Biochemist: Our target is the C-terminal domain-containing protein Tsr3, a 16S/18S rRNA aminocarboxypropyltransferase from a Planctomycetota bacterium; the sequence may be only one domain of it: MISPVTIIRSVKERKERCTIWPLRQHPLVHVAGYPFKNKPEVGQATLLWTEGPPLSAADSGRPLLLLDASWRRALAMRVHFPGLECRSLQGIKTAYPRTSRYGTDPEDGLATVEALYAACRILGLPTEGLLDHYLWAGDFLAANGWKQSGVQKTPVDVE
The binder is an 82-residue minibinder, and this is its starting sequence: SFFSEADEELFREIFYELREAFRDALALRGLSDPNDPRYQRLFRLFDEGFDRAREEARRSGVSSLEEALARFGRMLSEILRQ

Predicted complex (target, then binder):
Amino acid sequence: MISPVTIIRSVKERKERCTIWPLRQHPLVHVAGYPFKNKPEVGQATLLWTEGPPLSAADSGRPLLLLDASWRRALAMRVHFPGLECRSLQGIKTAYPRTSRYGTDPEDGLATVEALYAACRILGLPTEGLLDHYLWAGDFLAANGWKQSGVQKTPVDVE
Amino acid sequence: SFFSEADEELFREIFYELREAFRDALALRGLSDPNDPRYQRLFRLFDEGFDRAREEARRSGVSSLEEALARFGRMLSEILRQ
Repeated sequence: MISPVTIIRSVKERKERCTIWPLRQHPLVHVAGYPFKNKPEVGQATLLWTEGPPLSAADSGRPLLLLDASWRRALAMRVHFPGLECRSLQGIKTAYPRTSRYGTDPEDGLATVEALYAACRILGLPTEGLLDHYLWAGDFLAANGWKQSGVQKTPVDVE
Repeated sequence: SFFSEADEELFREIFYELREAFRDALALRGLSDPNDPRYQRLFRLFDEGFDRAREEARRSGVSSLEEALARFGRMLSEILRQ
């Protein structure tokens, strides 16, 4: 079985600072540790990367692969997934408050969960639950002009 | 065609990251003794494969870096399946 979304996470990164670690139980997402004991099968996935054509609805139907690591570690991880088409995210604003340690993180400085959410919106994948544990979800959605998911409208039976 | 000093540095950094990860992956599989002939053989295969990828990139220029690493990545996947 190939998950709709696979995220490779370096086991050297602190789980407390990892924006996608809470998603390991999400039905659309498979989180795998690097280095691999068993390399996850990703099929003909689209690799979300800092360079490449913009991700678009035409990429729908292919699995999505994200690499949650510093740029250099992501390059090393990428060696294990040769031949995948890369797509980039453009025009999406981050709300993640971080100081760059060793250069720009993937996807124009987006936190991994922000990149995942934006990609799912573009690909038409469900976004429910993706931001549930993201502290800056409200700021992120507002910065991009998006409505918060999960907001319930209480019915008022008035004509 | 010869890639720049920056390209050589990038290859060196990728090499060290991959080699450290490979060592850790072998340890997860119960192979961590540097005196074990299997350990030594696997690291020889790793080093030779990476050198081939680097040489291919050097001959073909920076635009082939991804392709050279892709061939190495396929070989690396086979090694780790053992």
Where does it sit?

Structural biologist: Mostly on the target's helical stretch from Trp71 to His80, with Tyr34 and the loop residues Lys12, Pro35, Phe36, Lys37, Pro82 and Gly83 around it. Two binder helices do the work. On helix 1, Leu10, Ile14 and Leu18 cover Trp71, Leu75, Ala76 and Val79, while Glu13, Glu17 and Glu20 pair with Arg72, Arg73 and Lys12. On helix 3, Glu66, Leu69, Ala70 and Leu76 meet Arg78, Val79, Pro82 and His80. Structures and binding outcomes here are all computed; none is measured.

Biochemist: Start with binder residue 21, on helix 1, where a small alanine touches the target's Tyr34. Does A21I improve, impair or maintain binding?

Structural biologist: It likely impairs it, by the model's estimate. The model no longer settles on a pose for this mutant, so there are no new contacts to read. Perhaps a larger, greasy side chain suits the spot beside Tyr34 poorly. The parent sequence, meaning the best design so far, keeps Ala21.

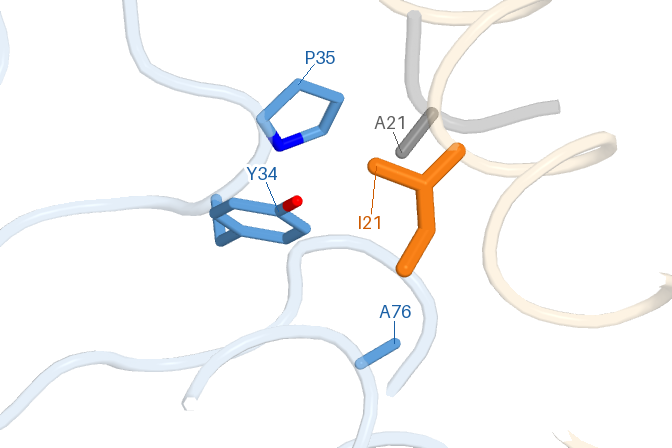
Close-up of A21I, with the old side chain gray, the new one orange and the target's Tyr34, Pro35 and Ala76 blue. Throughout, dashed lines are the polar contacts of just the one model drawn; some don't hold up in repeat predictions, and the text doesn't count them.

Biochemist: Now A21D+E66V, the second swap being on helix 3. Keep the mutant or drop it?

Structural biologist: Keep it; predicted binding improves by a wide margin. Asp21 still touches Tyr34, adds a hydrogen bond to it, reaches Pro35 and forms a salt bridge with Arg73. Val66 gives up Glu66's salt bridge with Arg78 but still rests against that residue. A small acid beside Arg73 is a plausible gain, though the two swaps aren't separated. Both join the parent sequence.

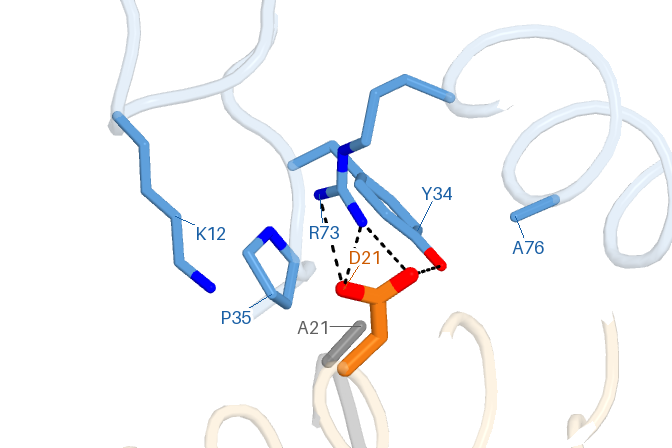
Close-up of A21D, with the target's Lys12, Tyr34, Pro35, Arg73 and Ala76.

Biochemist: Is L10Q+L18M harmful or helpful?

Structural biologist: Harmful, apparently, and severely so in the predictions. In the parent sequence, Leu10 lies against Trp71 and Arg72, and Leu18 against Ala76 and Val79. With both replaced, the pose can't be trusted. Gln10 probably costs something, being polar where leucine meets Trp71, but the pair can't apportion blame.

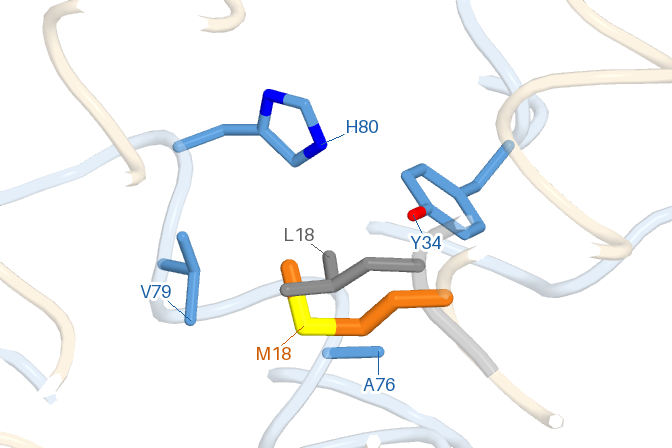
Close-up of L18M, with the target's Tyr34, Ala76, Val79 and His80.

Biochemist: E13Y+D21E removes one acid and lengthens another. Does it weaken or strengthen binding to the target?

Structural biologist: It weakens it, by a large predicted drop. Glu13 had a salt bridge with Arg72, and Asp21 had its contacts with Tyr34, Pro35 and Arg73; the mutant gives no dependable pose in their place. Tyrosine carries no charge to offer Arg72, which may be part of the cost. Whether the longer acid at 21 also hurts is left open.

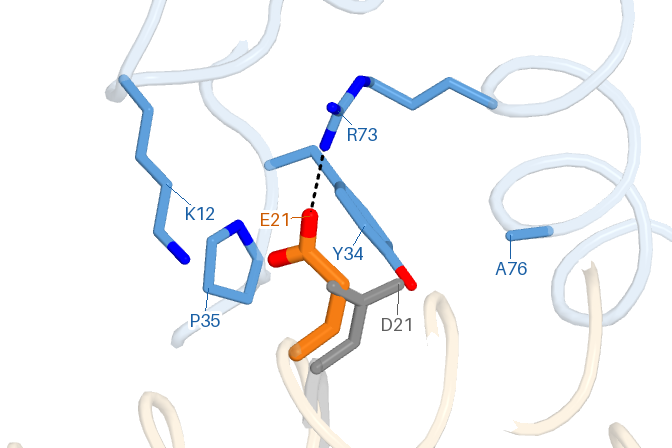
Close-up of D21E, with the target's Lys12, Tyr34, Pro35, Arg73 and Ala76.

Biochemist: How would you classify L18F+A70E: enhancing, neutral or detrimental?

Structural biologist: Detrimental, with predicted affinity falling far below the parent sequence. Leu18 covers Ala76 and Val79, while Ala70 on helix 3 only grazes Pro82. Neither replacement has a reliable placement. A bulky ring at 18 or a charge beside Pro82 could each be unwelcome, and this mutant doesn't say which.

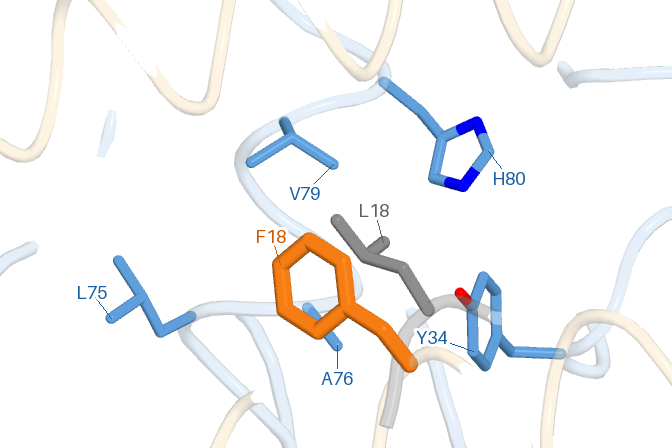
Close-up of L18F, with the target's Tyr34, Leu75, Ala76, Val79 and His80.

Biochemist: L18G tests position 18 alone. Is it likely to strengthen binding?

Structural biologist: No, it probably weakens it, and heavily, according to the predictions. Glycine has no side chain to cover Ala76 and Val79, and the model loses confidence in the whole pose. Since this is the only swap, the predicted loss belongs to position 18: the leucine there appears to matter.

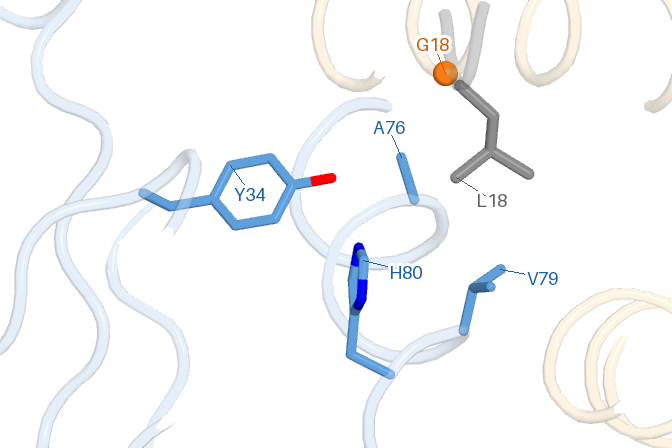
Close-up of L18G, with the target's Tyr34, Ala76, Val79 and His80.

Biochemist: And L10M, also alone? It stays hydrophobic, next to Trp71 and Arg72. Improve, impair or maintain?

Structural biologist: It likely impairs predicted binding, again by a lot. No trustworthy pose emerges, so the contacts can't show why. Methionine is about as greasy as leucine but more flexible and differently shaped, so shape may count here as well as greasiness.

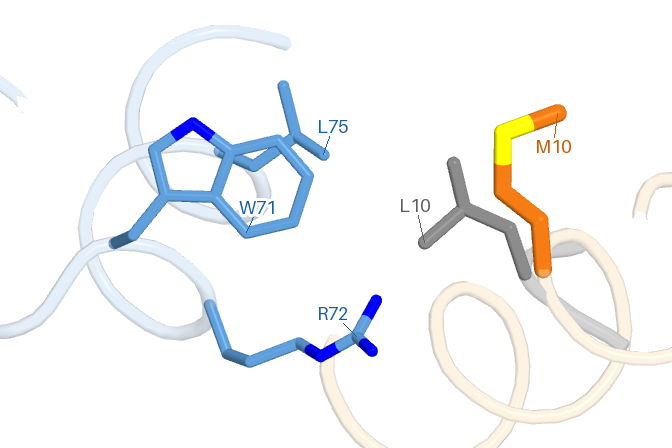
Close-up of L10M, with the mutant laid onto the earlier design's pose and the target's Trp71, Arg72 and Leu75.

Biochemist: Take E20L+L28W, both on helix 1. Keep or drop?

Structural biologist: Drop it; predicted binding suffers badly. Trp28 actually touches more of the loop, meeting Pro35 and Phe36 as well as the Lys37 that Leu28 already contacted. Leu20, however, has no lasting contact, where Glu20 at least brushed Lys12. Losing a negative charge near that lysine may contribute, but the contacts don't fully explain so large a fall.

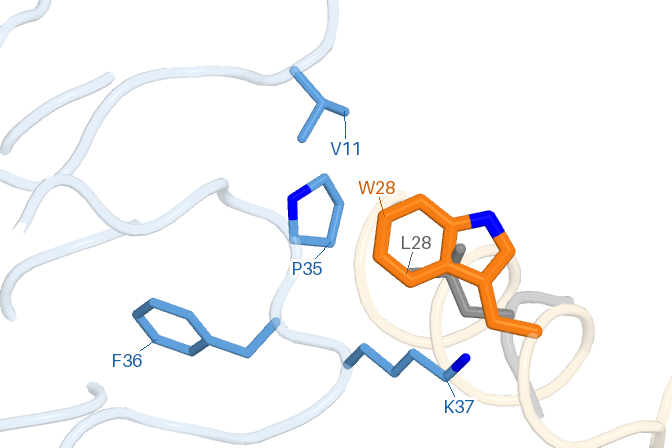
Close-up of L28W, with the target's Val11, Pro35, Phe36 and Lys37.

Biochemist: L18M+A70E brings methionine back at 18 with a different partner. Harmful or helpful?

Structural biologist: Harmful, apparently, with another large predicted loss. Leu18's hold on Ala76 and Val79 and Ala70's light touch on Pro82 give way to an uncertain pose. Glu70 puts a charge by a nonpolar proline, a possible problem, but methionine at 18 again comes with a second swap, so its own effect stays unclear.

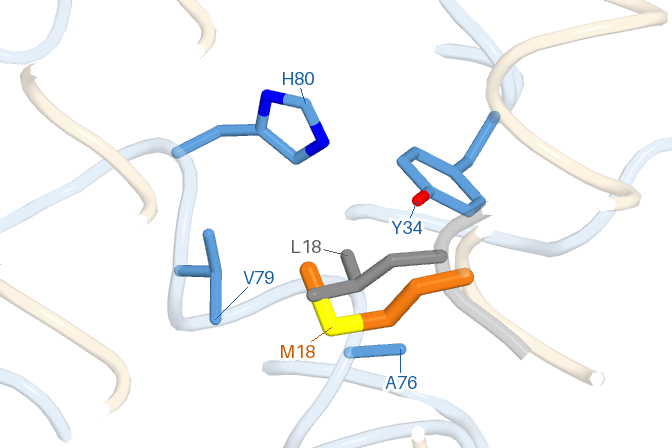
Close-up of L18M, from the mutant that also carries A70E, with the target's Tyr34, Ala76, Val79 and His80.

Biochemist: On helix 3, Leu69 sits against Val79. Does L69V weaken or strengthen binding?

Structural biologist: It weakens it, and the predicted effect is large for so modest a swap. Valine is shorter than leucine, so it may not fill the space by Val79. The model offers no firm pose to check that against.

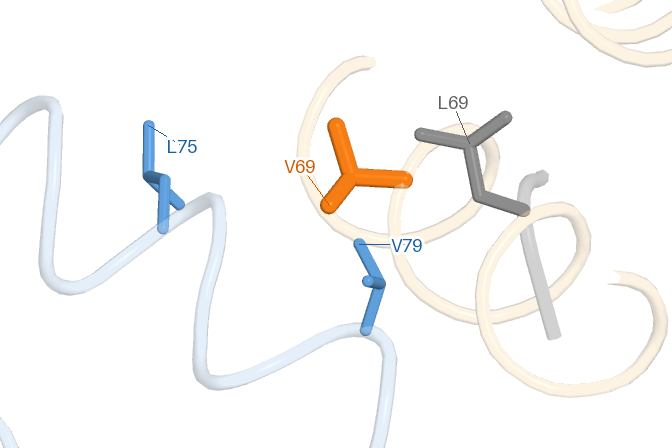
Close-up of L69V, with the target's Leu75 and Val79.

Biochemist: What if a neighbor changes too, as in L69V+F72M? Enhancing, neutral or detrimental?

Structural biologist: Detrimental, and strongly so by prediction. Phe72 makes only slight contact with Val79 in the parent sequence, and Met72 doesn't rescue the shortened residue 69. The pose remains unresolved. The simplest reading is that Val69 is still too small, though Met72 may add its own cost.

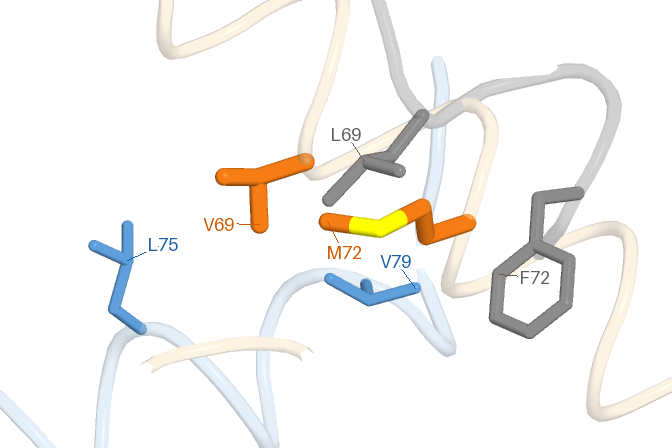
Close-up of L69V+F72M, with the mutant laid onto the earlier design's pose and the target's Leu75 and Val79.

Biochemist: Next along is Gly73, which just reaches Val79. Is G73D likely to strengthen binding?

Structural biologist: No, it probably weakens it, by a wide predicted margin. Aspartate brings both bulk and charge to a spot beside a nonpolar valine, which is a reasonable suspect. The modelled pose is too uncertain to confirm it.

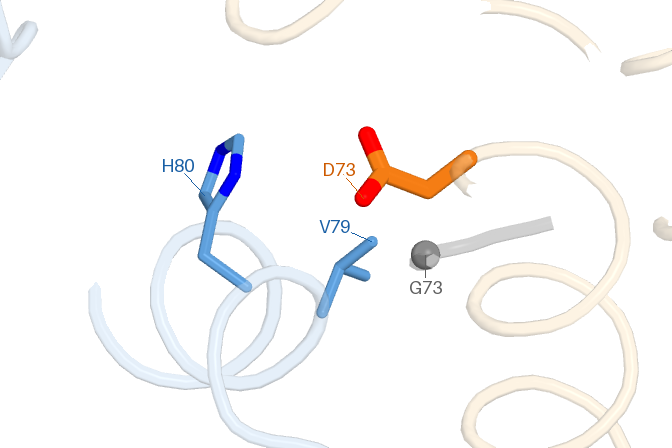
Close-up of G73D, with the target's Val79 and His80.

Biochemist: R74Y changes a residue that skims Pro82. Improve, impair or maintain?

Structural biologist: Improve, most likely: predicted binding rises by a clear step. Tyr74 settles against Pro82, and Leu69 now reaches Leu75 too. There are losses: Arg29's hydrogen bond to the backbone of Phe36, Val66's contact with Arg78 and Ser77's hydrogen bond to Lys39. An aromatic ring against proline is a favorable match and may outweigh them. Tyr74 enters the parent sequence.

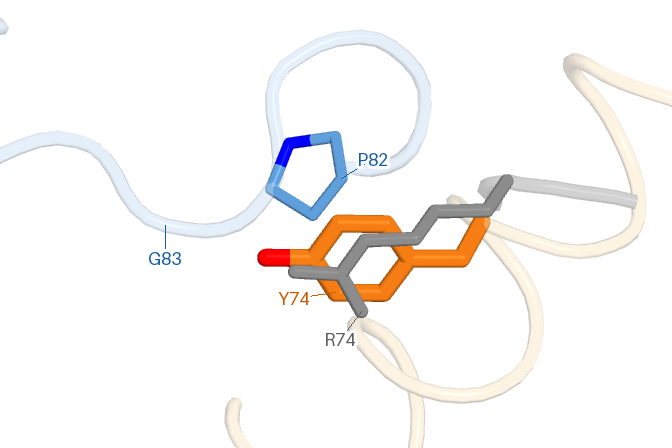
Close-up of R74Y, with the target's Pro82 and Gly83.

Biochemist: D21Y+L69M touches both helices. Asp21 now pairs with Lys12 as well as Arg73. Keep or drop?

Structural biologist: Drop it; predicted binding suffers greatly. The binder shifts on the target. Tyr21 ends up against His80, giving up Tyr34, Pro35 and both salt bridges, and Met69 keeps Val79 but not Leu75. Glu13 trades Arg72 for Lys12, Asp7 picks up Arg72, and Leu10 leaves Trp71 for Arg73. Removing the charge at 21 probably hurts, but Met69 could share the blame.

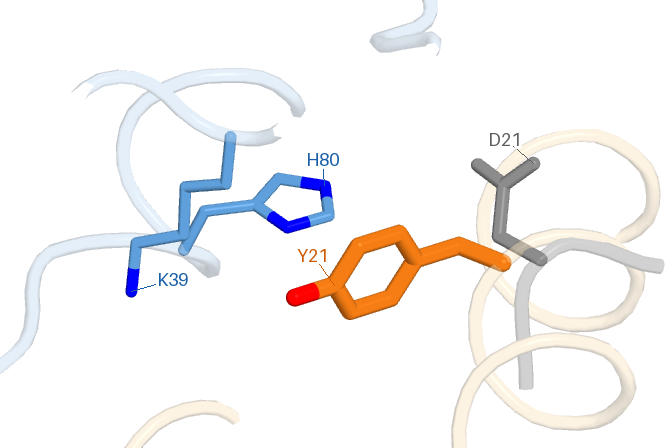
Close-up of D21Y, with the old binder laid onto the new pose and the target's Lys39 and His80.

Biochemist: Is E17Y+D21V harmful or helpful?

Structural biologist: Harmful, apparently, with a steep predicted decline. Yet contact isn't lacking: Tyr17 touches Tyr34, Arg73 and Ala76, and Val21 stays on Tyr34 and Pro35. What disappears is charge pairing, from Glu17 to Arg73 and from Asp21 to Lys12 and Arg73. Asp24 also leaves Pro35, and Leu28 leaves Lys37. Two lost acids facing basic residues are the likeliest cause.

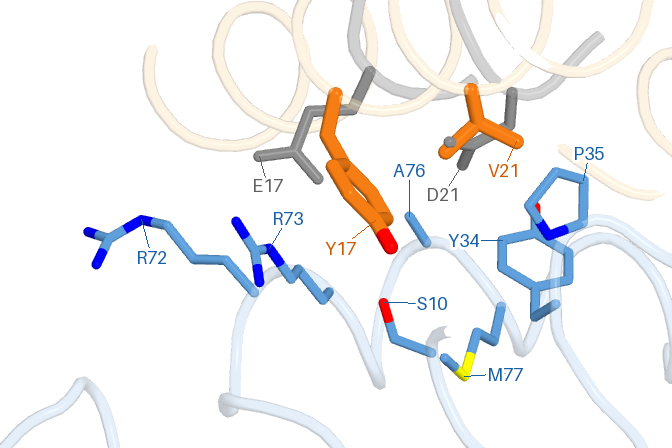
Close-up of E17Y+D21V, with the target's Ser10, Tyr34, Pro35, Arg72, Arg73, Ala76 and Met77.

Biochemist: D24K+F72W reverses a charge near Pro35 and enlarges a ring near Val79. Does it weaken or strengthen binding?

Structural biologist: It weakens it, again by a large predicted amount, and no pose stands out. A positive Lys24 faces a target surface already rich in lysine and arginine, so repulsion is plausible. Trp72 may be at fault as well.

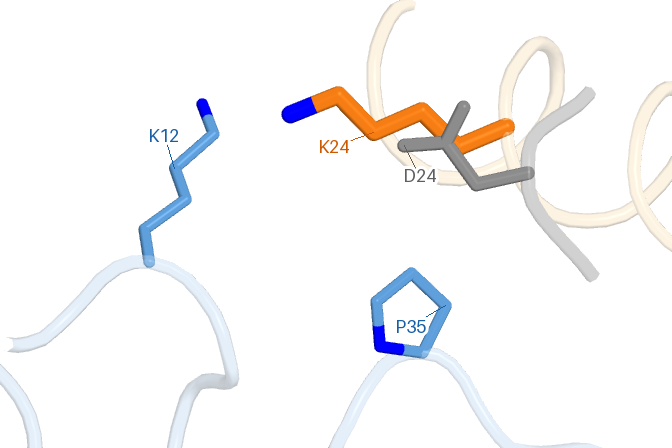
Close-up of D24K, with the target's Lys12 and Pro35.

Biochemist: L65I+S77P, both on helix 3. How do you classify it?

Structural biologist: Enhancing, with a clear predicted gain. The contacts don't explain it: residue 65 has no lasting target contact before or after, and Pro77 gives up Ser77's faint touches on Lys39 and His80. Nor can the two swaps be told apart. Both are carried forward.

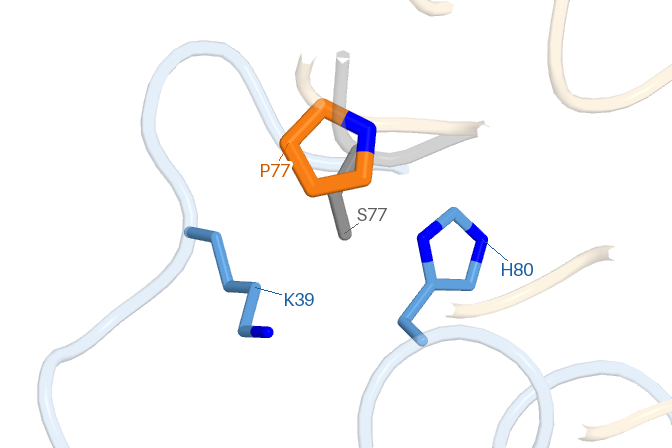
Close-up of S77P, with the target's Lys39 and His80.

Biochemist: So which sequence comes out best overall?

Structural biologist: This one, carrying A21D, E66V, L65I, R74Y and S77P, and predicted to bind far better than the start: SFFSEADEELFREIFYELREDFRDALALRGLSDPNDPRYQRLFRLFDEGFDRAREEARRSGVSSIVEALARFGYMLPEILRQ

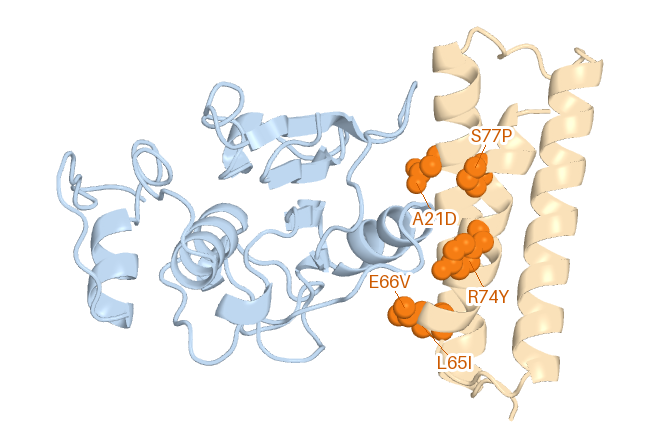
The whole final complex, with the target pale blue, the binder pale orange and the side chains that differ from the start as orange spheres.

Biochemist: What does this target want from a binder?

Structural biologist: The predictions favor a greasy core ringed by acids. Leu10, Ile14, Leu18 and Leu69 cover Trp71, Leu75, Ala76 and Val79, with Leu76 on His80. Leucine looks hard to replace: L10M, L18G and L69V each fail alone in the predictions. Methionine or phenylalanine at 18, and methionine at 69, fare badly only in company, so those verdicts are less certain.

Around that core, Glu13, Glu17, Glu20 and Asp21 answer Arg72, Arg73 and Lys12. Mutants that lose these acids do poorly in the predictions, though always alongside another swap. At 21, isoleucine alone is predicted to be worse than alanine, and aspartate appears in every leading design since it arrived.

At 74, tyrosine against Pro82 is favored, and that swap was tested alone. Avoid aspartate at 73, and be wary of a glutamate at 70 or a lysine at 24, neither of which was isolated. Finally, more contact isn't always better: Trp28 and Tyr17 both gain neighbors in mutants predicted to bind far worse.